Substitutions in a minibinder against Chromobacterium cytochrome B562

A tyrosine near the C-terminus of the target, cytochrome B562 from Chromobacterium, stood out in the modelled site: binder phenylalanines gathered around it, and a binder glutamate formed a hydrogen bond with it. The surrounding surface was mostly helical, with methionines and leucines bordered by lysines.

Target sequence: MIAPIFCFVLLHAPSARAGELKSVMKDMKAAMSGAMGSATLPEFTKQLERLRQDAQIASRLSYSGDAATYRQGMQDLQRNLEAAEREAKAGDLTAAKSALQLASRTKRRYHDLLN

Starting minibinder, 70 residues: EFFFAFLIRSKDPDFRELRRLFRRYLRSDDPKAARREMRDFAKRTGNEDVRMAFLFLMFMEGFDFDDLDD

The two are predicted to dock like this:
């Protein structure tokens, strides 16, 4: 088995990005629900790290030529995750959950822009 | 922030159609039917970036991705 052959196959493999992306986003939803439902900072932090790892995978899977729209969405998500991490490190579970809620702040903004 | 600003301002016909369908969803008395329209469009488009943007948009709206399979 020759390493160059494996690299060539990987570089030319048909994209299954949409199917894999859907699977990753399913896990992201589970991690989000787990974080929001957690009763302790250690459990919140564990689910937040799971969500951060999934977001990194989703960012890589979404890249194709003109993926700027999707990439901006992932950057917005990552900023919210960073804010949640800061609040969790400060020991404030309620504030960390509030920072994690993407819908309260981002949803209002895009509803205003579309209406 | 940047995702939705780009979505709103894109001149790509496929993103303009996604935006139009999403506006209809936001105003719809039958949001389930409006989501099916968006899904059906996203599945038909040859523009993978639009399909991925649709999936992220549904994540932001909090929808169950299992409901998007058929």
């Amino acid at each position: 088995m020759i390493a160059p052959i494996f690299c060539f196959v990987l570089l030319h493999a048909p994209s299954a990005r949409a199917g894999e992306l859907k699977s990753v986003m399913k896990d992201m939803k589970a991690a989000m629900s787990g974080a929001m439902g957690s009763a302790t900072l250690p459990e919140f932090t564990k689910q937040l790290e799971r969500l951060r790892q999934d977001a990194q995978i989703a960012s890589r899977l979404s890249y194709s030529g003109d993926a700027a729209t999707y990439r901006q969405g992932m950057q917005d998500l990552q900023r919210n995750l960073e804010a949640a991490e800061r609040e969790a490190k400060a020991g404030d579970l309620t504030a960390a959950k509030s920072a994690l809620q993407l819908a309260s702040r981002t949803k209002r903004r895009y509803h205003d822009l579309l209406n | 922030e940047f995702f939705f600003a780009f979505l709103i301002r894109s001149k790509d016909p496929d993103f303009r159609e996604l935006r139009r369908l999403f506006r209809r969803y936001l105003r719809s008395d039958d949001p389930k039917a409006a989501r099916r329209e968006m899904r059906d469009f996203a599945k038909r488009t040859g523009n993978e970036d639009v399909r991925m943007a649709f999936l992220f948009l549904m994540f932001m709206e909090g929808f169950d991705f299992d409901d998007l399979d058929d």

All structures and outcomes came from a structure prediction model's assessment of the interface, and none was confirmed by experiment. Each mutant carried one binder substitution and was compared with the parent, the best design up to that point.

F4→W, in binder helix 1, was predicted to be neutral. F4 had packed against target T106 and Y110, and tryptophan kept those partners, while binder I8 lost target L114 and binder M52 lost target R17. The site seemed to accept a larger aromatic ring without rewarding it.

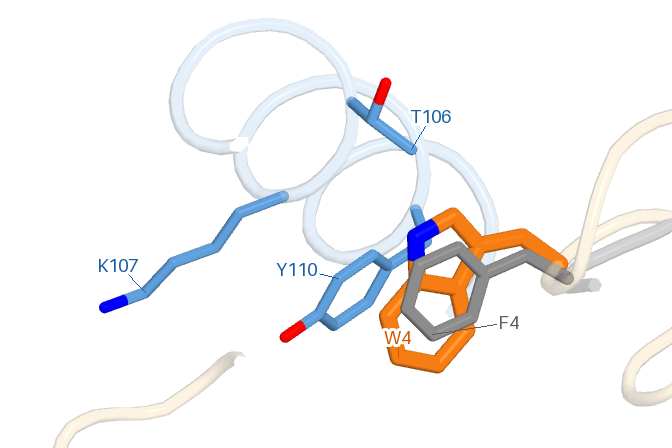
F4→W beside target T106, K107 and Y110, with the old side chain in gray, the new one in orange and target residues in blue. Dashes in these pictures mark polar contacts in a single prediction; the text counts only contacts that most of the models share.

E48→P, in helix 4, gave a poorer predicted binder. E48 had formed a salt bridge with target R17, and the model could not place the mutant reliably. Proline removes both the charge and the backbone amide hydrogen, so either the lost pairing or a disturbed helix may have been responsible.

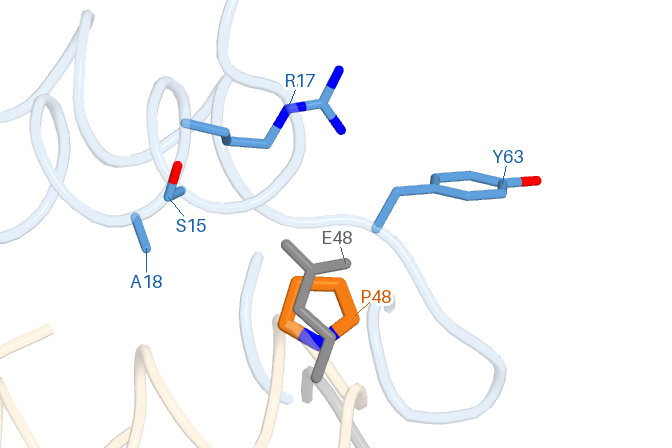
E48→P with target S15, R17, A18 and Y63.

E1→A, at the binder's N-terminus, underperformed in silico. E1 had made a backbone hydrogen bond to target D76, and the mutant's position on the target was uncertain. Alanine retains the same backbone, so that contact did not explain the decline.

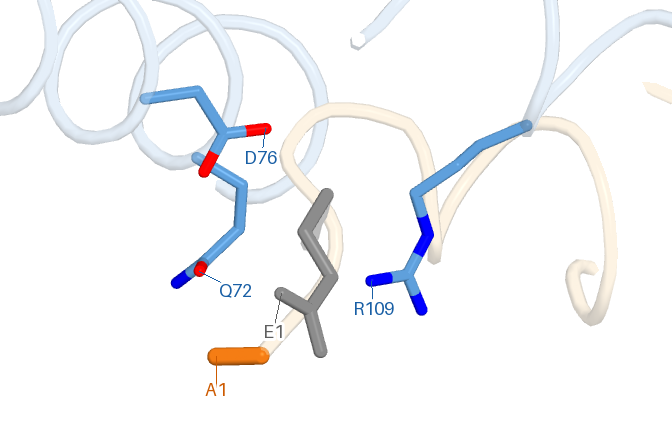
E1→A laid onto the parent's pose, near target Q72, D76 and R109.

With E61→R, in helix 4, predicted affinity fell. The glutamate had lain against target K107 and Y110, forming a salt bridge with the lysine and a hydrogen bond with the tyrosine. No dependable arrangement emerged for the mutant, but a positive charge beside K107 would plausibly turn attraction into repulsion.

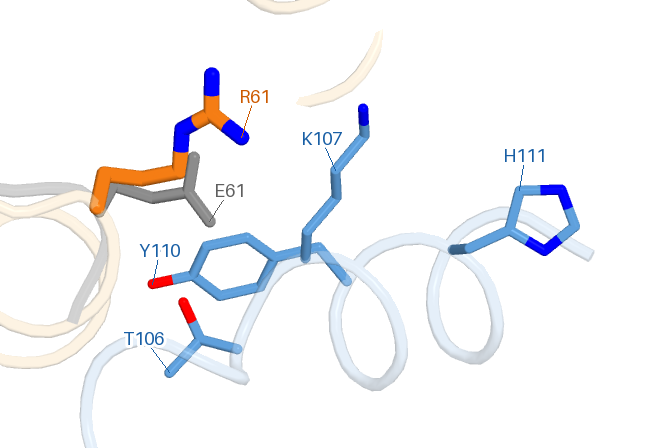
E61→R with target T106, K107, Y110 and H111.

The A53→G mutant, also in helix 4, was less likely to bind, by the model. A53 had no persistent target contact and the mutant's placement was unresolved, so contacts offered no explanation. Glycine's flexibility may have loosened a helix that supplied much of the interface.

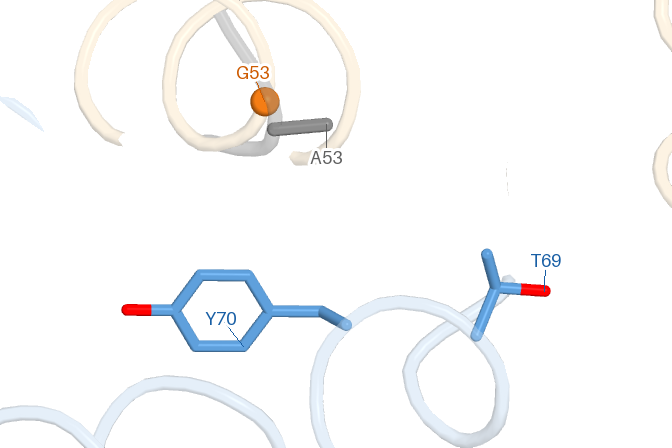
A53→G near target T69 and Y70.

R51→E, in the same helix, left predicted affinity about level, and the parent was retained. Both side chains rested on target A18, although binder M60 lost target L102 in the mutant. Tolerance of a charge reversal suggested that charge mattered little here.

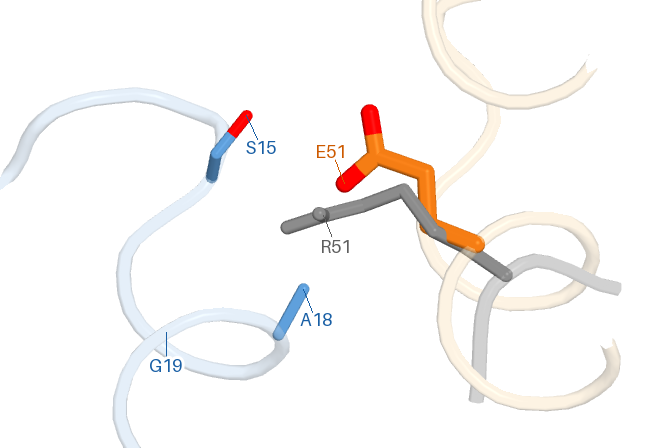
R51→E beside target S15, A18 and G19.

R19→Y, in helix 2, was predicted to be deleterious. The arginine had leaned on target L114, and the model was unsure how the mutant docked. A rigid ring may have fitted less easily than a flexible charged chain, though there was no trustworthy structure to show this.

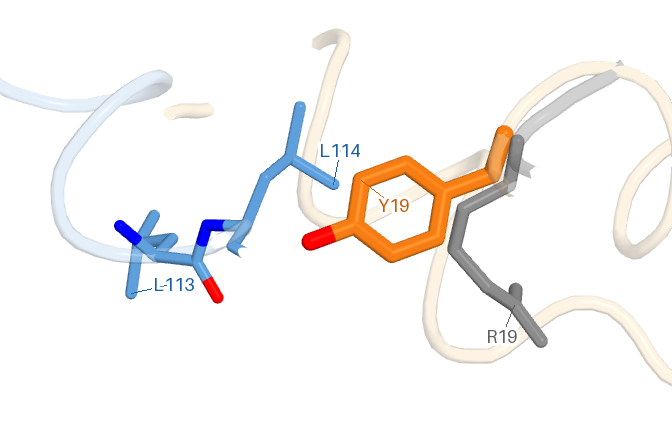
R19→Y superimposed on the parent's pose, with target L113 and L114.

E48→R underperformed the parent in silico. It removed the acid that had paired with target R17, and the mutant had no well-defined binding mode. Arginine suits helices, so its decline alongside that of proline pointed to the missing negative charge as a likely shared cause.

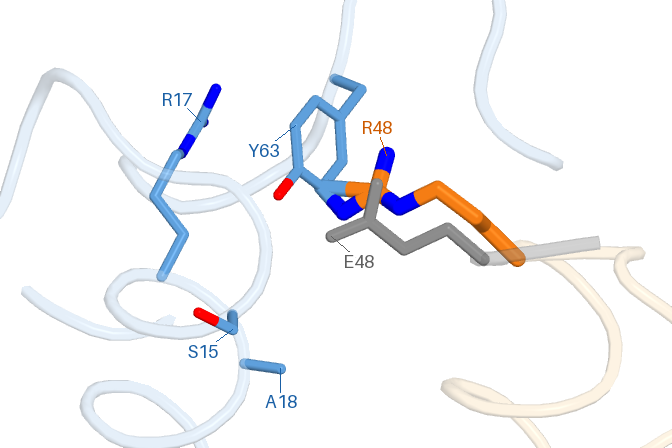
E48→R with target S15, R17, A18 and Y63.

A53→T gave a far better predicted binder and became the parent. Where alanine had made no lasting contact, threonine formed a hydrogen bond to the backbone of target Y70. A helical turn away, binder D49 gained hydrogen bonds to the backbone of target A68 and T69, and binder F6 reached target Q72. Binder I8 and R19 lost target L114, and binder M52 lost target R17. A small hydroxyl-bearing side chain probably helped seat helix 4 against the start of this target helix, outweighing the lost packing.

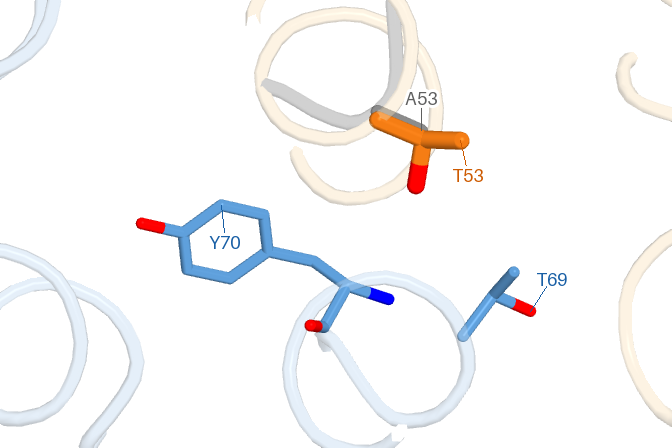
A53→T near target T69 and Y70.

Predicted affinity rose with F2→S, in helix 1, and this substitution was carried forward along with T53. In the parent, F2 had packed against target Q72 and R79, with a backbone hydrogen bond to D76. Serine kept only Q72, but now also formed a hydrogen bond with it. Binder E1 gained target T106 and binder R19 recovered target L114, while binder L55 lost target K22. A small polar residue seemed better suited to these polar neighbours than a phenyl ring.

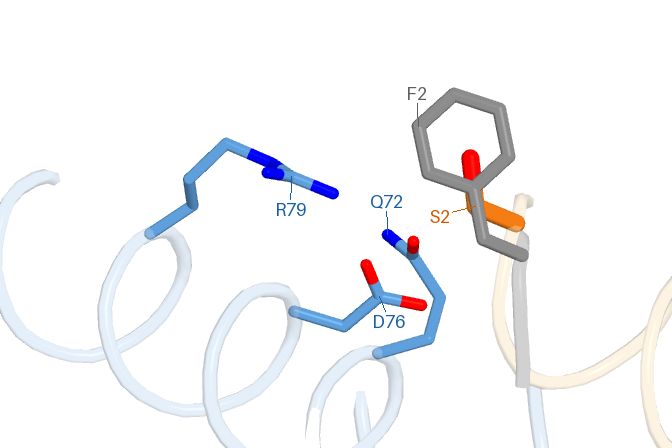
F2→S beside target Q72, D76 and R79.

L26→D, in helix 2, made binding less likely, by the model. Leucine had covered target H111 and L114, whereas aspartate formed a salt bridge with target K107. Binder F22 and R23 both lost their hold on target L114, and binder E1 left target T106. The new charge pair apparently could not repay the loss of nonpolar packing around L114.

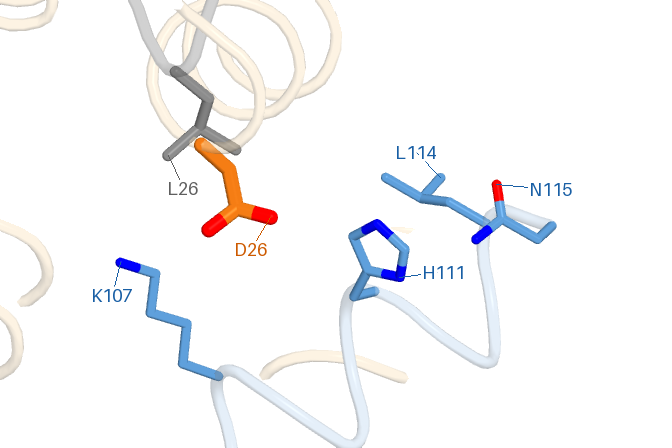
L26→D with target K107, H111, L114 and N115.

The F65→Q mutant, in helix 5, was a poorer predicted binder. The ring had spanned target M25, K26 and K29, but glutamine retained only K26. Binder L26 gained target Y110, while binder R19 and F22 lost target L114 and binder E1 lost target T106. Methionine and the hydrocarbon stems of lysines form a greasy surface, which a polar amide probably covered less well.

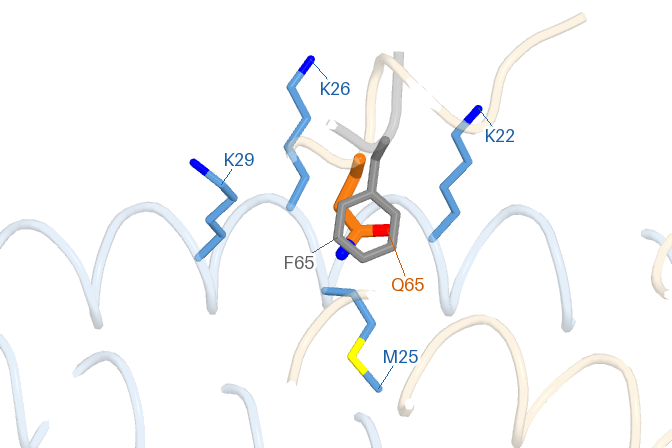
F65→Q with target K22, M25, K26 and K29.

F3→S, in helix 1, was predicted to be strongly deleterious. F3 had lain across target T69, Q72 and G73, with a backbone hydrogen bond to D76. Serine still touched Q72 and made a backbone hydrogen bond to T69, but no longer covered G73. Binder E1, S2 and F6 also lost interactions, despite gains at binder L55, M60 and E61. A glycine leaves a hollow on a helix surface, and the ring likely filled the one at G73. That would explain why the same exchange fared so differently at the neighbouring position 2.

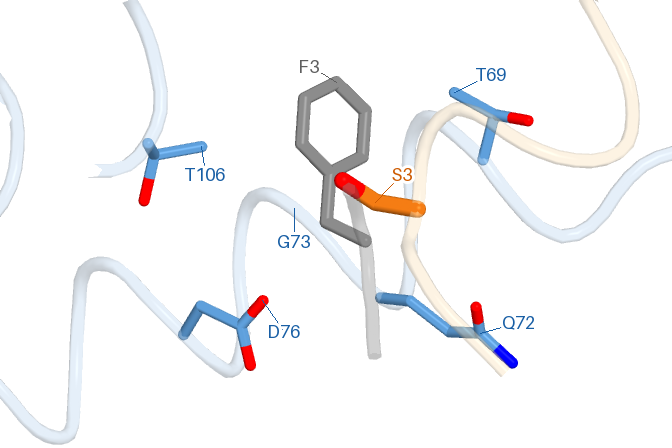
F3→S with target T69, Q72, G73, D76 and T106.

With D49→H, in helix 4, predicted affinity fell sharply. The aspartate had formed hydrogen bonds with the backbone of target A68, T69 and Y70 and with the T69 side chain. Histidine instead lay against target Y63, D66 and A67 and bonded to the S64 backbone. Among other shifts, binder S2 lost its hydrogen bond to target Q72 and binder L7 lost target Y110. The carboxylate had probably capped the exposed amides at the start of the target helix, a role for which a bulkier, mostly neutral ring is ill suited.

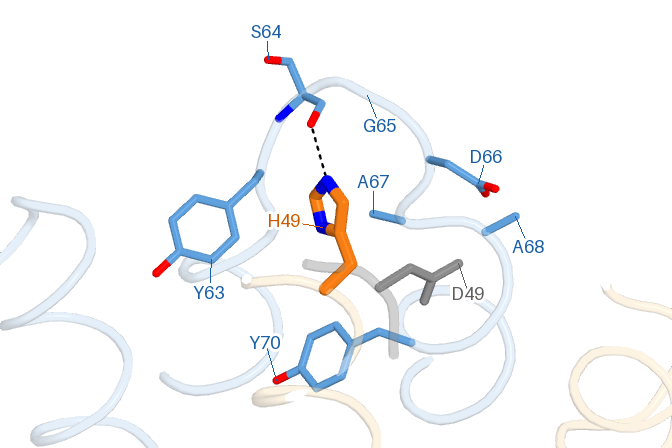
D49→H with target Y63 through A68, and Y70.

T53→M underperformed by a wide margin in silico. The hydrogen bond to the target Y70 backbone disappeared, and methionine only grazed target Y63. Helix 1 contacts also rearranged, with binder F3 leaving target G73 for Y63 and Y70. Taken with the alanine and glycine results, this suggested that position 53 needed a compact hydrogen-bonding group more than added bulk.

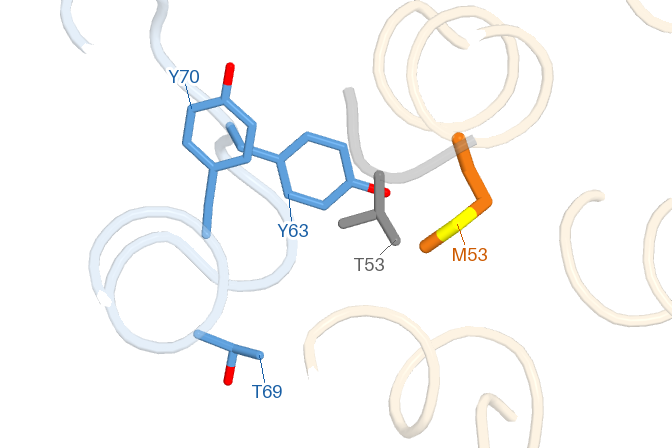
T53→M near target Y63, T69 and Y70.

L7→I, in helix 1, was predicted to be neutral and was not carried forward. Leucine had packed against target Y110, whereas isoleucine merely brushed target T69. Binder S2 lost its hydrogen bond to target Q72, and binder L55 regained target K22. Other binder residues around Y110 may have made the leucine's contact dispensable.

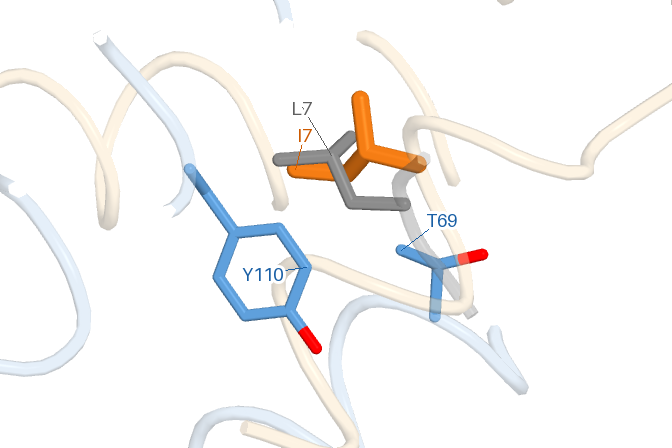
L7→I with target T69 and Y110.

The best design overall combined A53→T and F2→S. It was a far better predicted binder than the starting design, and its interface was modelled with confidence.

Final sequence: ESFFAFLIRSKDPDFRELRRLFRRYLRSDDPKAARREMRDFAKRTGNEDVRMTFLFLMFMEGFDFDDLDD

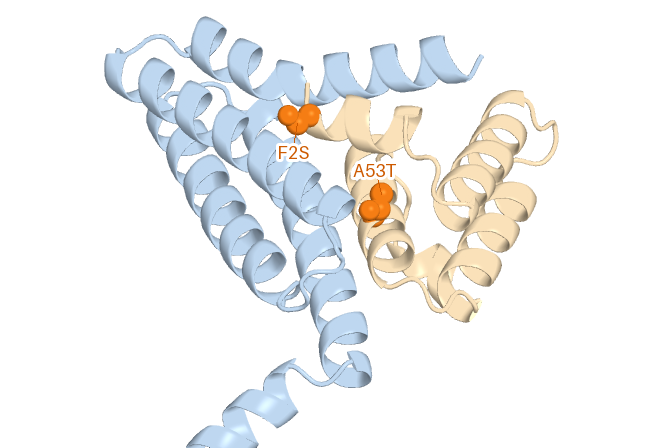
The whole final complex, with the target in pale blue, the binder in pale orange and the substituted side chains S2 and T53 as orange spheres.

The predictions favored a binder that met the start of the target helix at A68 to Y70 with short polar side chains: aspartate at binder position 49 and threonine at 53. They also favored phenylalanine at 3 over target G73, leucine at 26 against target H111 and L114, and phenylalanine at 65 over target M25, with a small polar residue at 2 beside target Q72. Glutamate was preferred at binder positions 1, 48 and 61, although these were varied only in the starting design, and of their modelled salt bridges only that of E61 with target K107 persisted. Binder F22, M52, F56 and F59 added hydrophobic packing, and binder D66 and D69 paired with target lysines, but none of these was varied. The changes to avoid, by the model, were bulkier residues at 49 or 53, glycine at 53, proline at 48, arginine at 48 or 61, tyrosine at 19, and polar replacements at 3, 26 or 65, even when they offered a new salt bridge.